# Minibinder design against a bacterial DUF1330 domain-containing protein

Target sequence: MAGYFIANVDVTDPVGFQEYAKGAPATVAAYGGAYLARGGAIEVLEGDWAPTRLTIIQFESVARAKAWFDSPEYQPFKEIRKRTTTARLLVIEGV

Starting binder: QEKPYEEMTPQEKYDFVSAGIEAGEFNPDIYLSALFYALRGKGDEELLRRARELAARARAEAQ

Predicted starting complex, target first:
């Protein structure tokens, strides 16, 4: 079962966030992840929410996605993300 | 740029983001996210309308 990391990452400091955007993909790749969506145009079809940036990353499993999220490689970028965005993040098991 | 982004007013943020996107120097995906976040809940409908027009132009130019 694939595992998907899904993130609404609203950018609060775009200058600082560029360091995250440049470096985080290498950590994703190191854990076998592949971006399926990364900041593409959003059209909200229903509901009272207004995300400004969404990311979807496919991993071979939920366990692999969580290993990446907790990895030493990702931690410095996790800290950049925390100070340059407000975010809601989850992992979900695929079919 | 003499003032840090976080100290800019909403109008200043619009001007900053618009100029950088139109100069081809800013990634629109990142900077438009920041602009819309900054305008969210402010009640400035004209500035929000201008930001939407900027986003539409940036999207059209990426094609």
């Amino acid at each position: 079962m694939a595992g998907y990391f899904i993130a609404n990452v609203d950018v609060t400091d775009p200058v600082g966030f560029q360091e995250y955007a440049k470096g985080a993909p290498a950590t994703v790749a190191a854990y076998g992840g592949a971006y399926l969506a990364r900041g593409g145009a959003i059209e909200v079809l229903e509901g009272d929410w207004a995300p400004t940036r969404l990311t979807i990353i496919q991993f071979e499993s939920v366990a692999r996605a969580k290993a990446w999220f907790d990895s030493p490689e990702y931690q410095p970028f996790k800290e950049i993300r925390k100070r340059t965005t407000t975010a809601r993040l989850l992992v979900i098991e695929g079919v | 740029q003499e003032k840090p982004y976080e100290e800019m007013t909403p109008q200043e943020k619009y001007d900053f983001v618009s100029a950088g996107i139109e100069a081809g120097e800013f990634n629109p995906d990142i900077y438009l996210s920041a602009l819309f976040y900054a305008l969210r809940g402010k009640g400035d409908e004209e500035l929000l309308r201008r930001a939407r027009e900027l986003a539409a132009r940036a999207r059209a130019e990426a094609q």

All structures and outcomes here are model predictions, and none has been tested in the lab.

## The Pro14 to Gln18 patch and its rim

Round 1 makes Y5W/I30V in the starting binder, the first parent. Binder Tyr5 rests on target Pro14, and Ile30 on target Val11, Pro14 and Phe17. So mutated, the binder is predicted to bind less strongly. Trp5 adds a hydrogen bond to the target's Thr12 backbone, but Val30 trades target Val11 for Gln18, and binder Ser33 loses its hydrogen bond to the Val11 backbone. A looser hold there may outweigh the gains.

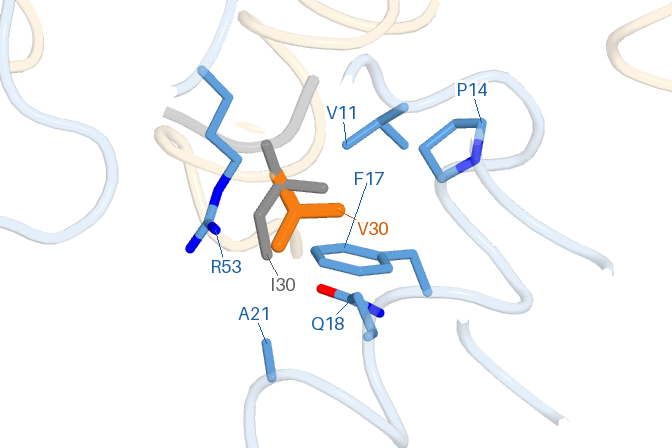
I30V near target Val11, Pro14 and Phe17, with the old side chain gray, the new one orange and target residues blue. Each close-up shows one of several predicted models, with close polar atoms joined by dashes; some don't hold up in repeat predictions, and the text doesn't count them.

Round 2 tries Y31F/A62R. Binder Tyr31 lies against target Pro14 and Gln18, hydrogen bonding to the latter, while Ala62 has no lasting contact. The pair appears to favor binding in the model and becomes the parent. Phe31 gives up the hydrogen bond but adds target Val15, and Arg62 stays off the target. A nonpolar ring may suit this patch, though neither mutation is tested alone.

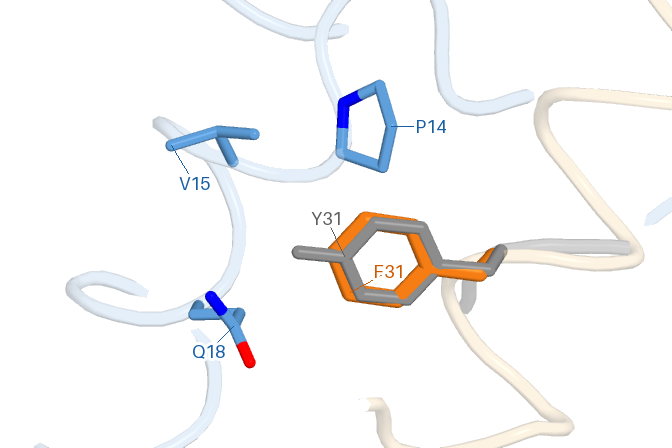
Y31F beside target Pro14, Val15 and Gln18.

Round 3 is A34R, at an alanine that sits against target Val11 and Pro14. Compared with the parent, the prediction is far worse. No reliable binding pose emerges, probably because a long, charged side chain cannot fit this close nonpolar contact.

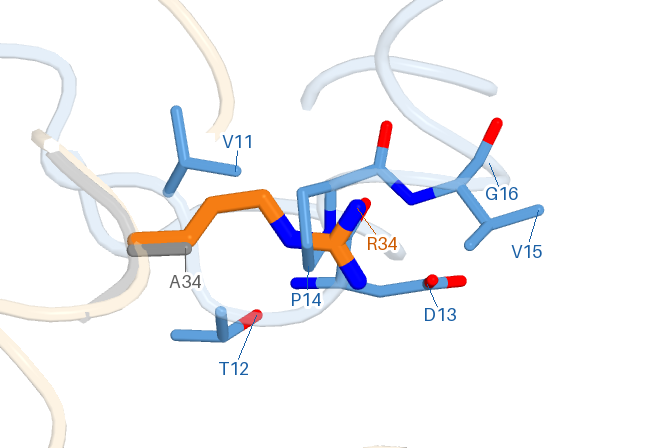
A34R laid onto the parent's pose, near target Val11 and Pro14.

Round 4 makes N27H/I30R. Binder Asn27 grazes target Gln18, and Ile30 now contacts target Pro14, Phe17 and Gln18. With both in place, the binder is predicted to fall far short of the parent. His27 still only grazes Gln18. Arg30 reaches target Phe17 and Ala21 but lies near target Arg38 and Arg53, where charge repulsion is a likely cost.

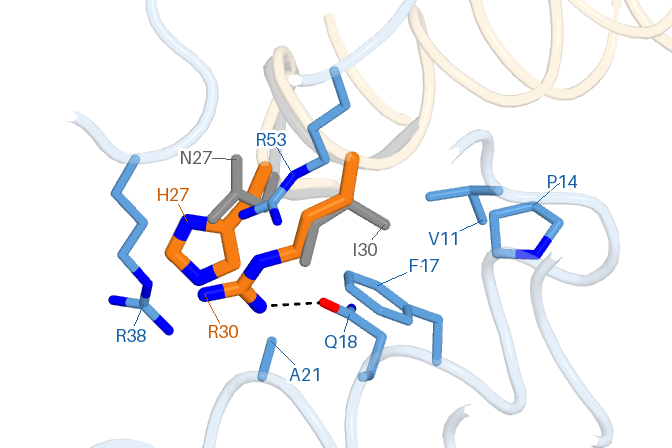
N27H/I30R with target Phe17, Gln18, Arg38 and Arg53.

Round 5, N27G/A34I, alters the light touch of Asn27 on target Gln18 and the seat of Ala34 on target Val11 and Pro14. Mutated this way, the binder is expected to bind much less strongly. The model finds no dependable pose. Crowding by Ile34 or a floppier glycine loop could be responsible.

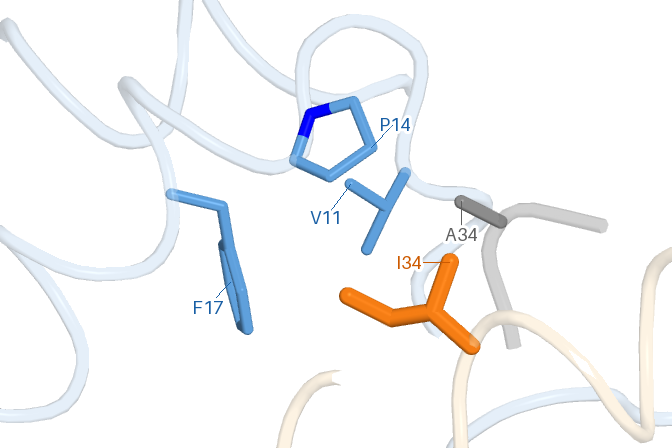
A34I with target Val11, Pro14 and Phe17.

Round 6 tries N27P, at the same loop asparagine that brushes target Gln18. On its own, it is predicted to favor binding and is carried forward. Pro27 settles against Gln18, and binder Asp29 gains a salt bridge to target Arg53. Proline may steady the loop leading into helix 2.

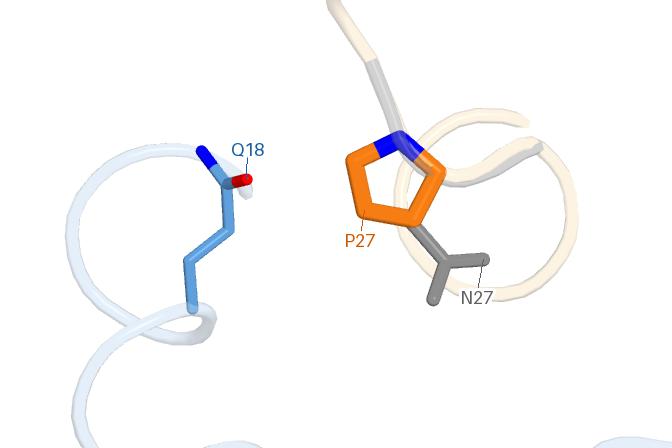
N27P next to target Gln18.

## Helix 2 along the target's Val9 to Val11 strand

Round 7 makes F31L/R40E. Binder Phe31 covers target Pro14, Val15 and Gln18, while Arg40 forms a salt bridge with target Asp10 and a hydrogen bond to the target's Ala50 backbone. Against the parent, the computed result is worse. Leu31 keeps only Pro14, and Glu40 merely skims Ala50. Both the smaller nonpolar surface and the lost charge pair probably contribute.

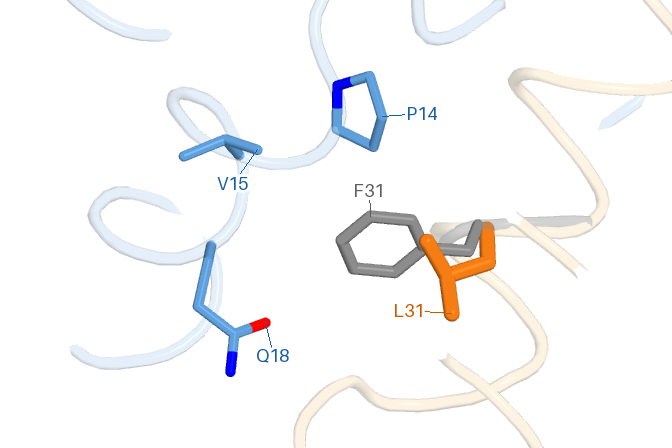
F31L with target Pro14, Val15 and Gln18.

Round 8 tests A34I alone, where the alanine meets target Val11 and Pro14. With it in place, the modelled binder greatly underperforms the parent. Ile34 keeps both contacts and adds target Phe17, but binder Asp29 loses its salt bridge to target Arg53. The branched side chain may prop the helix away from its seat, so extra contacts need not mean a better fit.

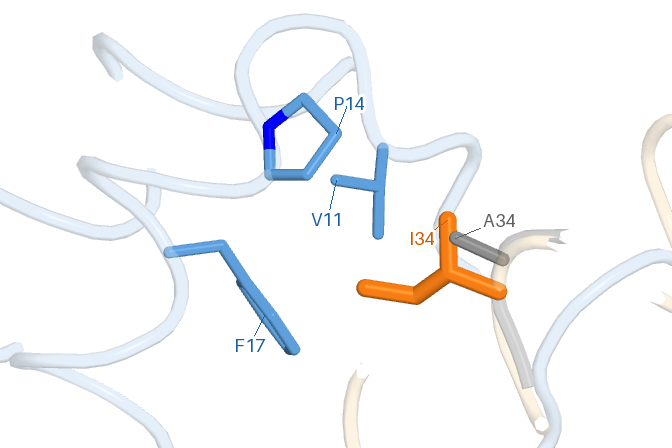
A34I near target Val11, Pro14 and Phe17, with the parent laid onto the new pose.

Round 9 is S33L. Binder Ser33 nestles against target Val11 and Thr52, hydrogen bonding to Thr52 and the Val11 backbone. Given this mutation, the binder is predicted to bind far more weakly. Leu33 touches target Val11, Thr52 and Arg53 but makes none of those bonds, suggesting that nonpolar bulk cannot replace a well-placed hydroxyl.

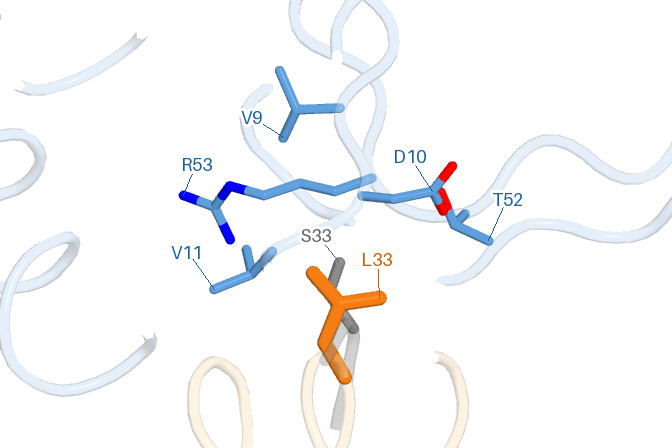
S33L among target Val11, Thr52 and Arg53.

Round 10 makes Y37V, replacing a ring that spans target Asp10, Thr12 and Thr86. By itself, the mutation appears to improve predicted binding, and it joins the parent. Val37 contacts target Asp10 and Thr52. Binder Ser33 gains a hydrogen bond to the target's Val9 backbone, although its own backbone bond to Thr52 goes, as does that of binder Arg40 to target Ala50. The smaller residue may let the helix sit better along the strand.

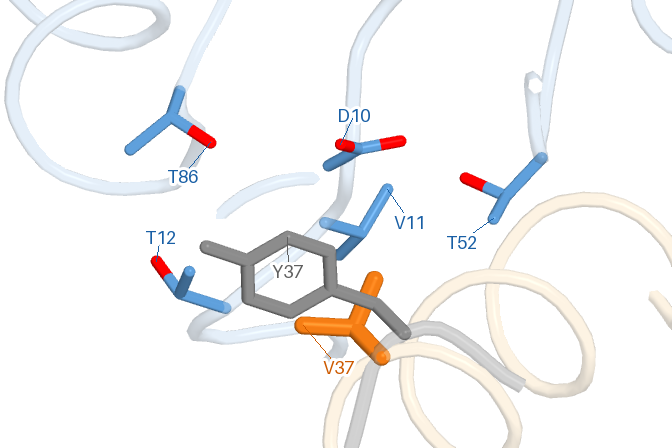
Y37V with target Asp10, Thr12, Thr52 and Thr86.

## The binder's loops and the middle of helix 2

Round 11 tries Y5R/A34S. Both original residues touch target Pro14, and Ala34 also meets target Val11. Relative to the parent, the prediction is much worse. Ser34 retains the alanine's contacts, but Arg5 finds no stable partner, the pose moves, and binder Phe16 leaves target Val15. The missing ring or a hydroxyl in a nonpolar spot could each be the cause.

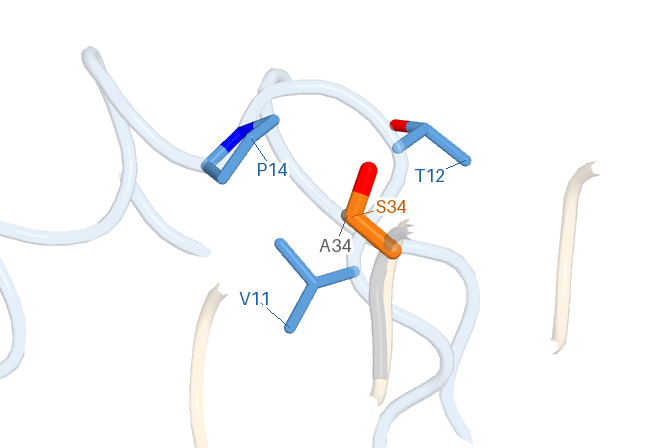
A34S beside target Val11, Thr12 and Pro14.

Round 12, Y5I, changes only the tyrosine resting on target Pro14. Carrying it, the binder is predicted to trail the parent by a wide margin. Ile5 still touches Pro14, but binder Phe16 again loses target Val15. The ring may help position nearby binder residues, though the contacts hardly explain so large a drop.

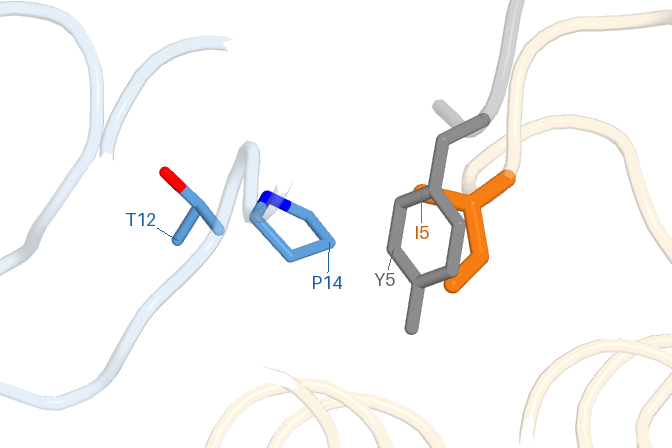
Y5I near target Thr12 and Pro14.

Round 13 makes P27H/A34F, where Pro27 leans on target Gln18 and Ala34 on target Val11 and Pro14. With these mutations, the binder is expected to bind much less strongly. No trustworthy pose results. A ring at position 34 probably crowds the interface, and losing the proline may add to the cost.

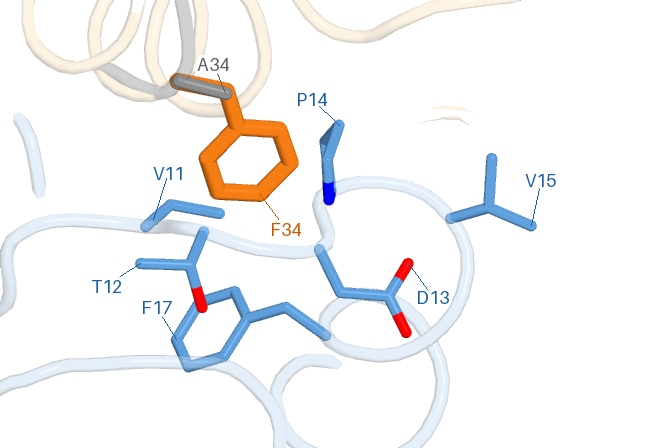
A34F laid onto the parent's pose, near target Val11, Pro14 and Phe17.

Round 14 is P27E/R40H. Binder Pro27 contacts target Gln18, and Arg40 pairs with target Asp10. Taken together, the mutations appear to strongly disfavor binding in the model. Glu27 makes a backbone hydrogen bond to Gln18, but His40 holds no contact, and binder Ser33 loses its bond to target Val9. The lost salt bridge is a plausible cause, as is a less rigid loop.

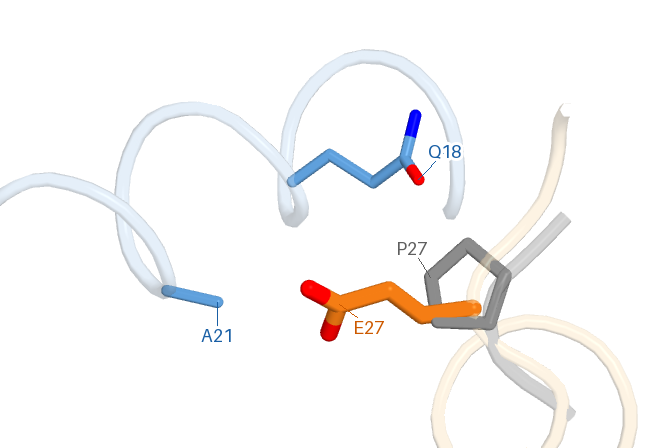
P27E with target Gln18 and Ala21.

## Around target Thr52, Arg53 and the Gly39 to Ala41 loop

Round 15 tries A34I/F36L. Binder Ala34 sits on target Val11 and Pro14, while Phe36 just reaches target Thr52. Set against the parent, the computed outcome is far worse. Ile34 adds target Phe17, Leu36 makes no lasting contact, and the pose shifts, with binder Asp29 losing target Gly39 and Arg53. This echoes round 8, where Ile34 alone is enough for a large loss.

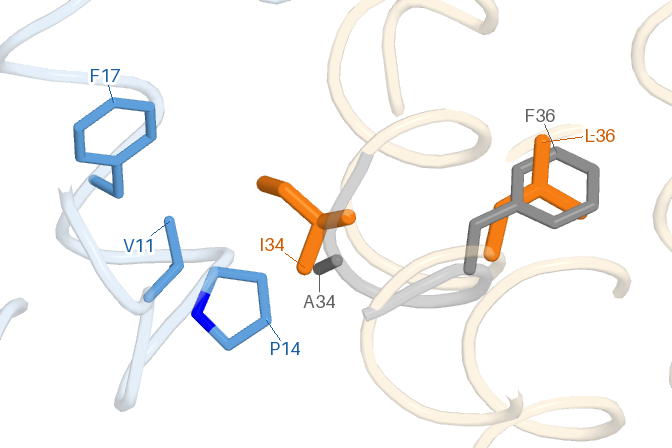
A34I/F36L with target Val11, Pro14 and Phe17, the parent laid onto the new pose.

Round 16 makes S33D, at a serine that now hydrogen bonds to target Thr52 and the backbone of target Val9 and Val11. With aspartate there, the binder is predicted to underperform the parent. Asp33 forms a salt bridge with target Arg53, which apparently does not repay the loss of those hydrogen bonds.

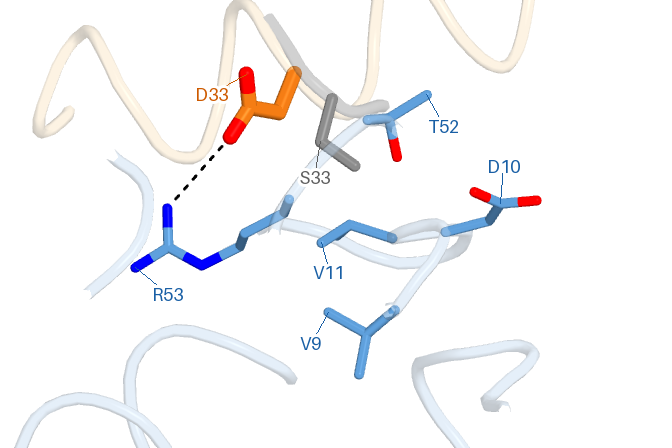
S33D among target Val9, Val11, Thr52 and Arg53.

Round 17 tries V17I/R59F. Binder Val17 has no regular target contact, and Arg59, on helix 3, touches target Ala41. So mutated, the binder is predicted to bind more strongly, and both mutations are kept. Ile17 remains off the target, while Phe59 lies on target Gly40 and Ala41. A flat ring may suit the backbone that glycine leaves exposed, though Ile17 could contribute indirectly.

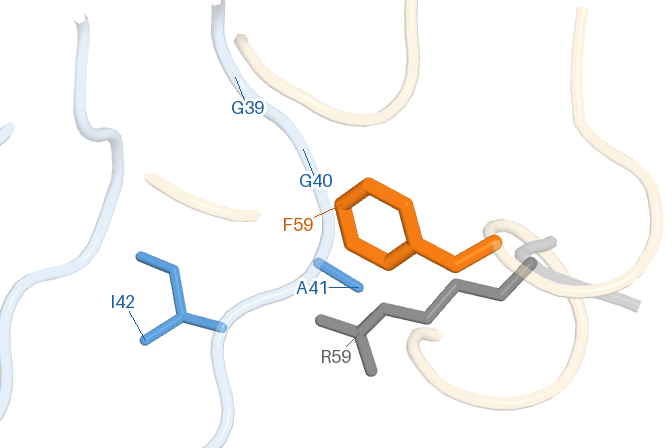
R59F beside target Gly39, Gly40, Ala41 and Ile42.

## The whole interface

The best design carries V17I/N27P/Y31F/Y37V/R59F/A62R. It is predicted to bind far better than the starting binder, with a confidently modelled interface.

Final binder: QEKPYEEMTPQEKYDFISAGIEAGEFPPDIFLSALFVALRGKGDEELLRRARELAARAFAERQ

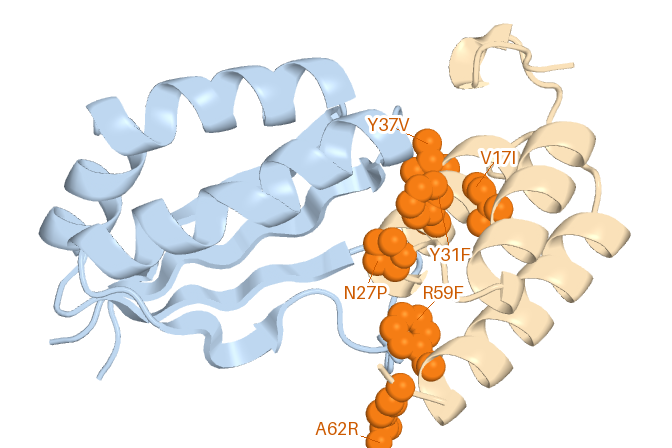
The final complex, with the target pale blue, the binder pale orange and side chains that differ from the start as orange spheres.

The predictions favor a binder whose helix 2 lies close to the target, with small residues at its center: Ser33 to hydrogen bond with the target's strand backbone and Thr52, and Ala34 to fit against target Val11 and Pro14. Nonpolar Ile30 and Phe31 cover the target's Pro14 to Gln18 patch, flanked by binder Tyr5 and Pro27, and valine is preferred to tyrosine at binder position 37. At the edges, binder Asp29 and Arg40 complement target Arg53 and Asp10, and binder Phe59 covers target Gly40 and Ala41. Support for Ile30, Phe31, Arg40 and Phe59 comes only from paired mutations, and Asp29 is never varied.

The predictions argue against bulk at binder position 34, against replacing Ser33 or Tyr5, and, less directly, against a positive charge at position 30 or the loss of Arg40. A new contact or salt bridge is unlikely to help if it disturbs the close fit of the helix.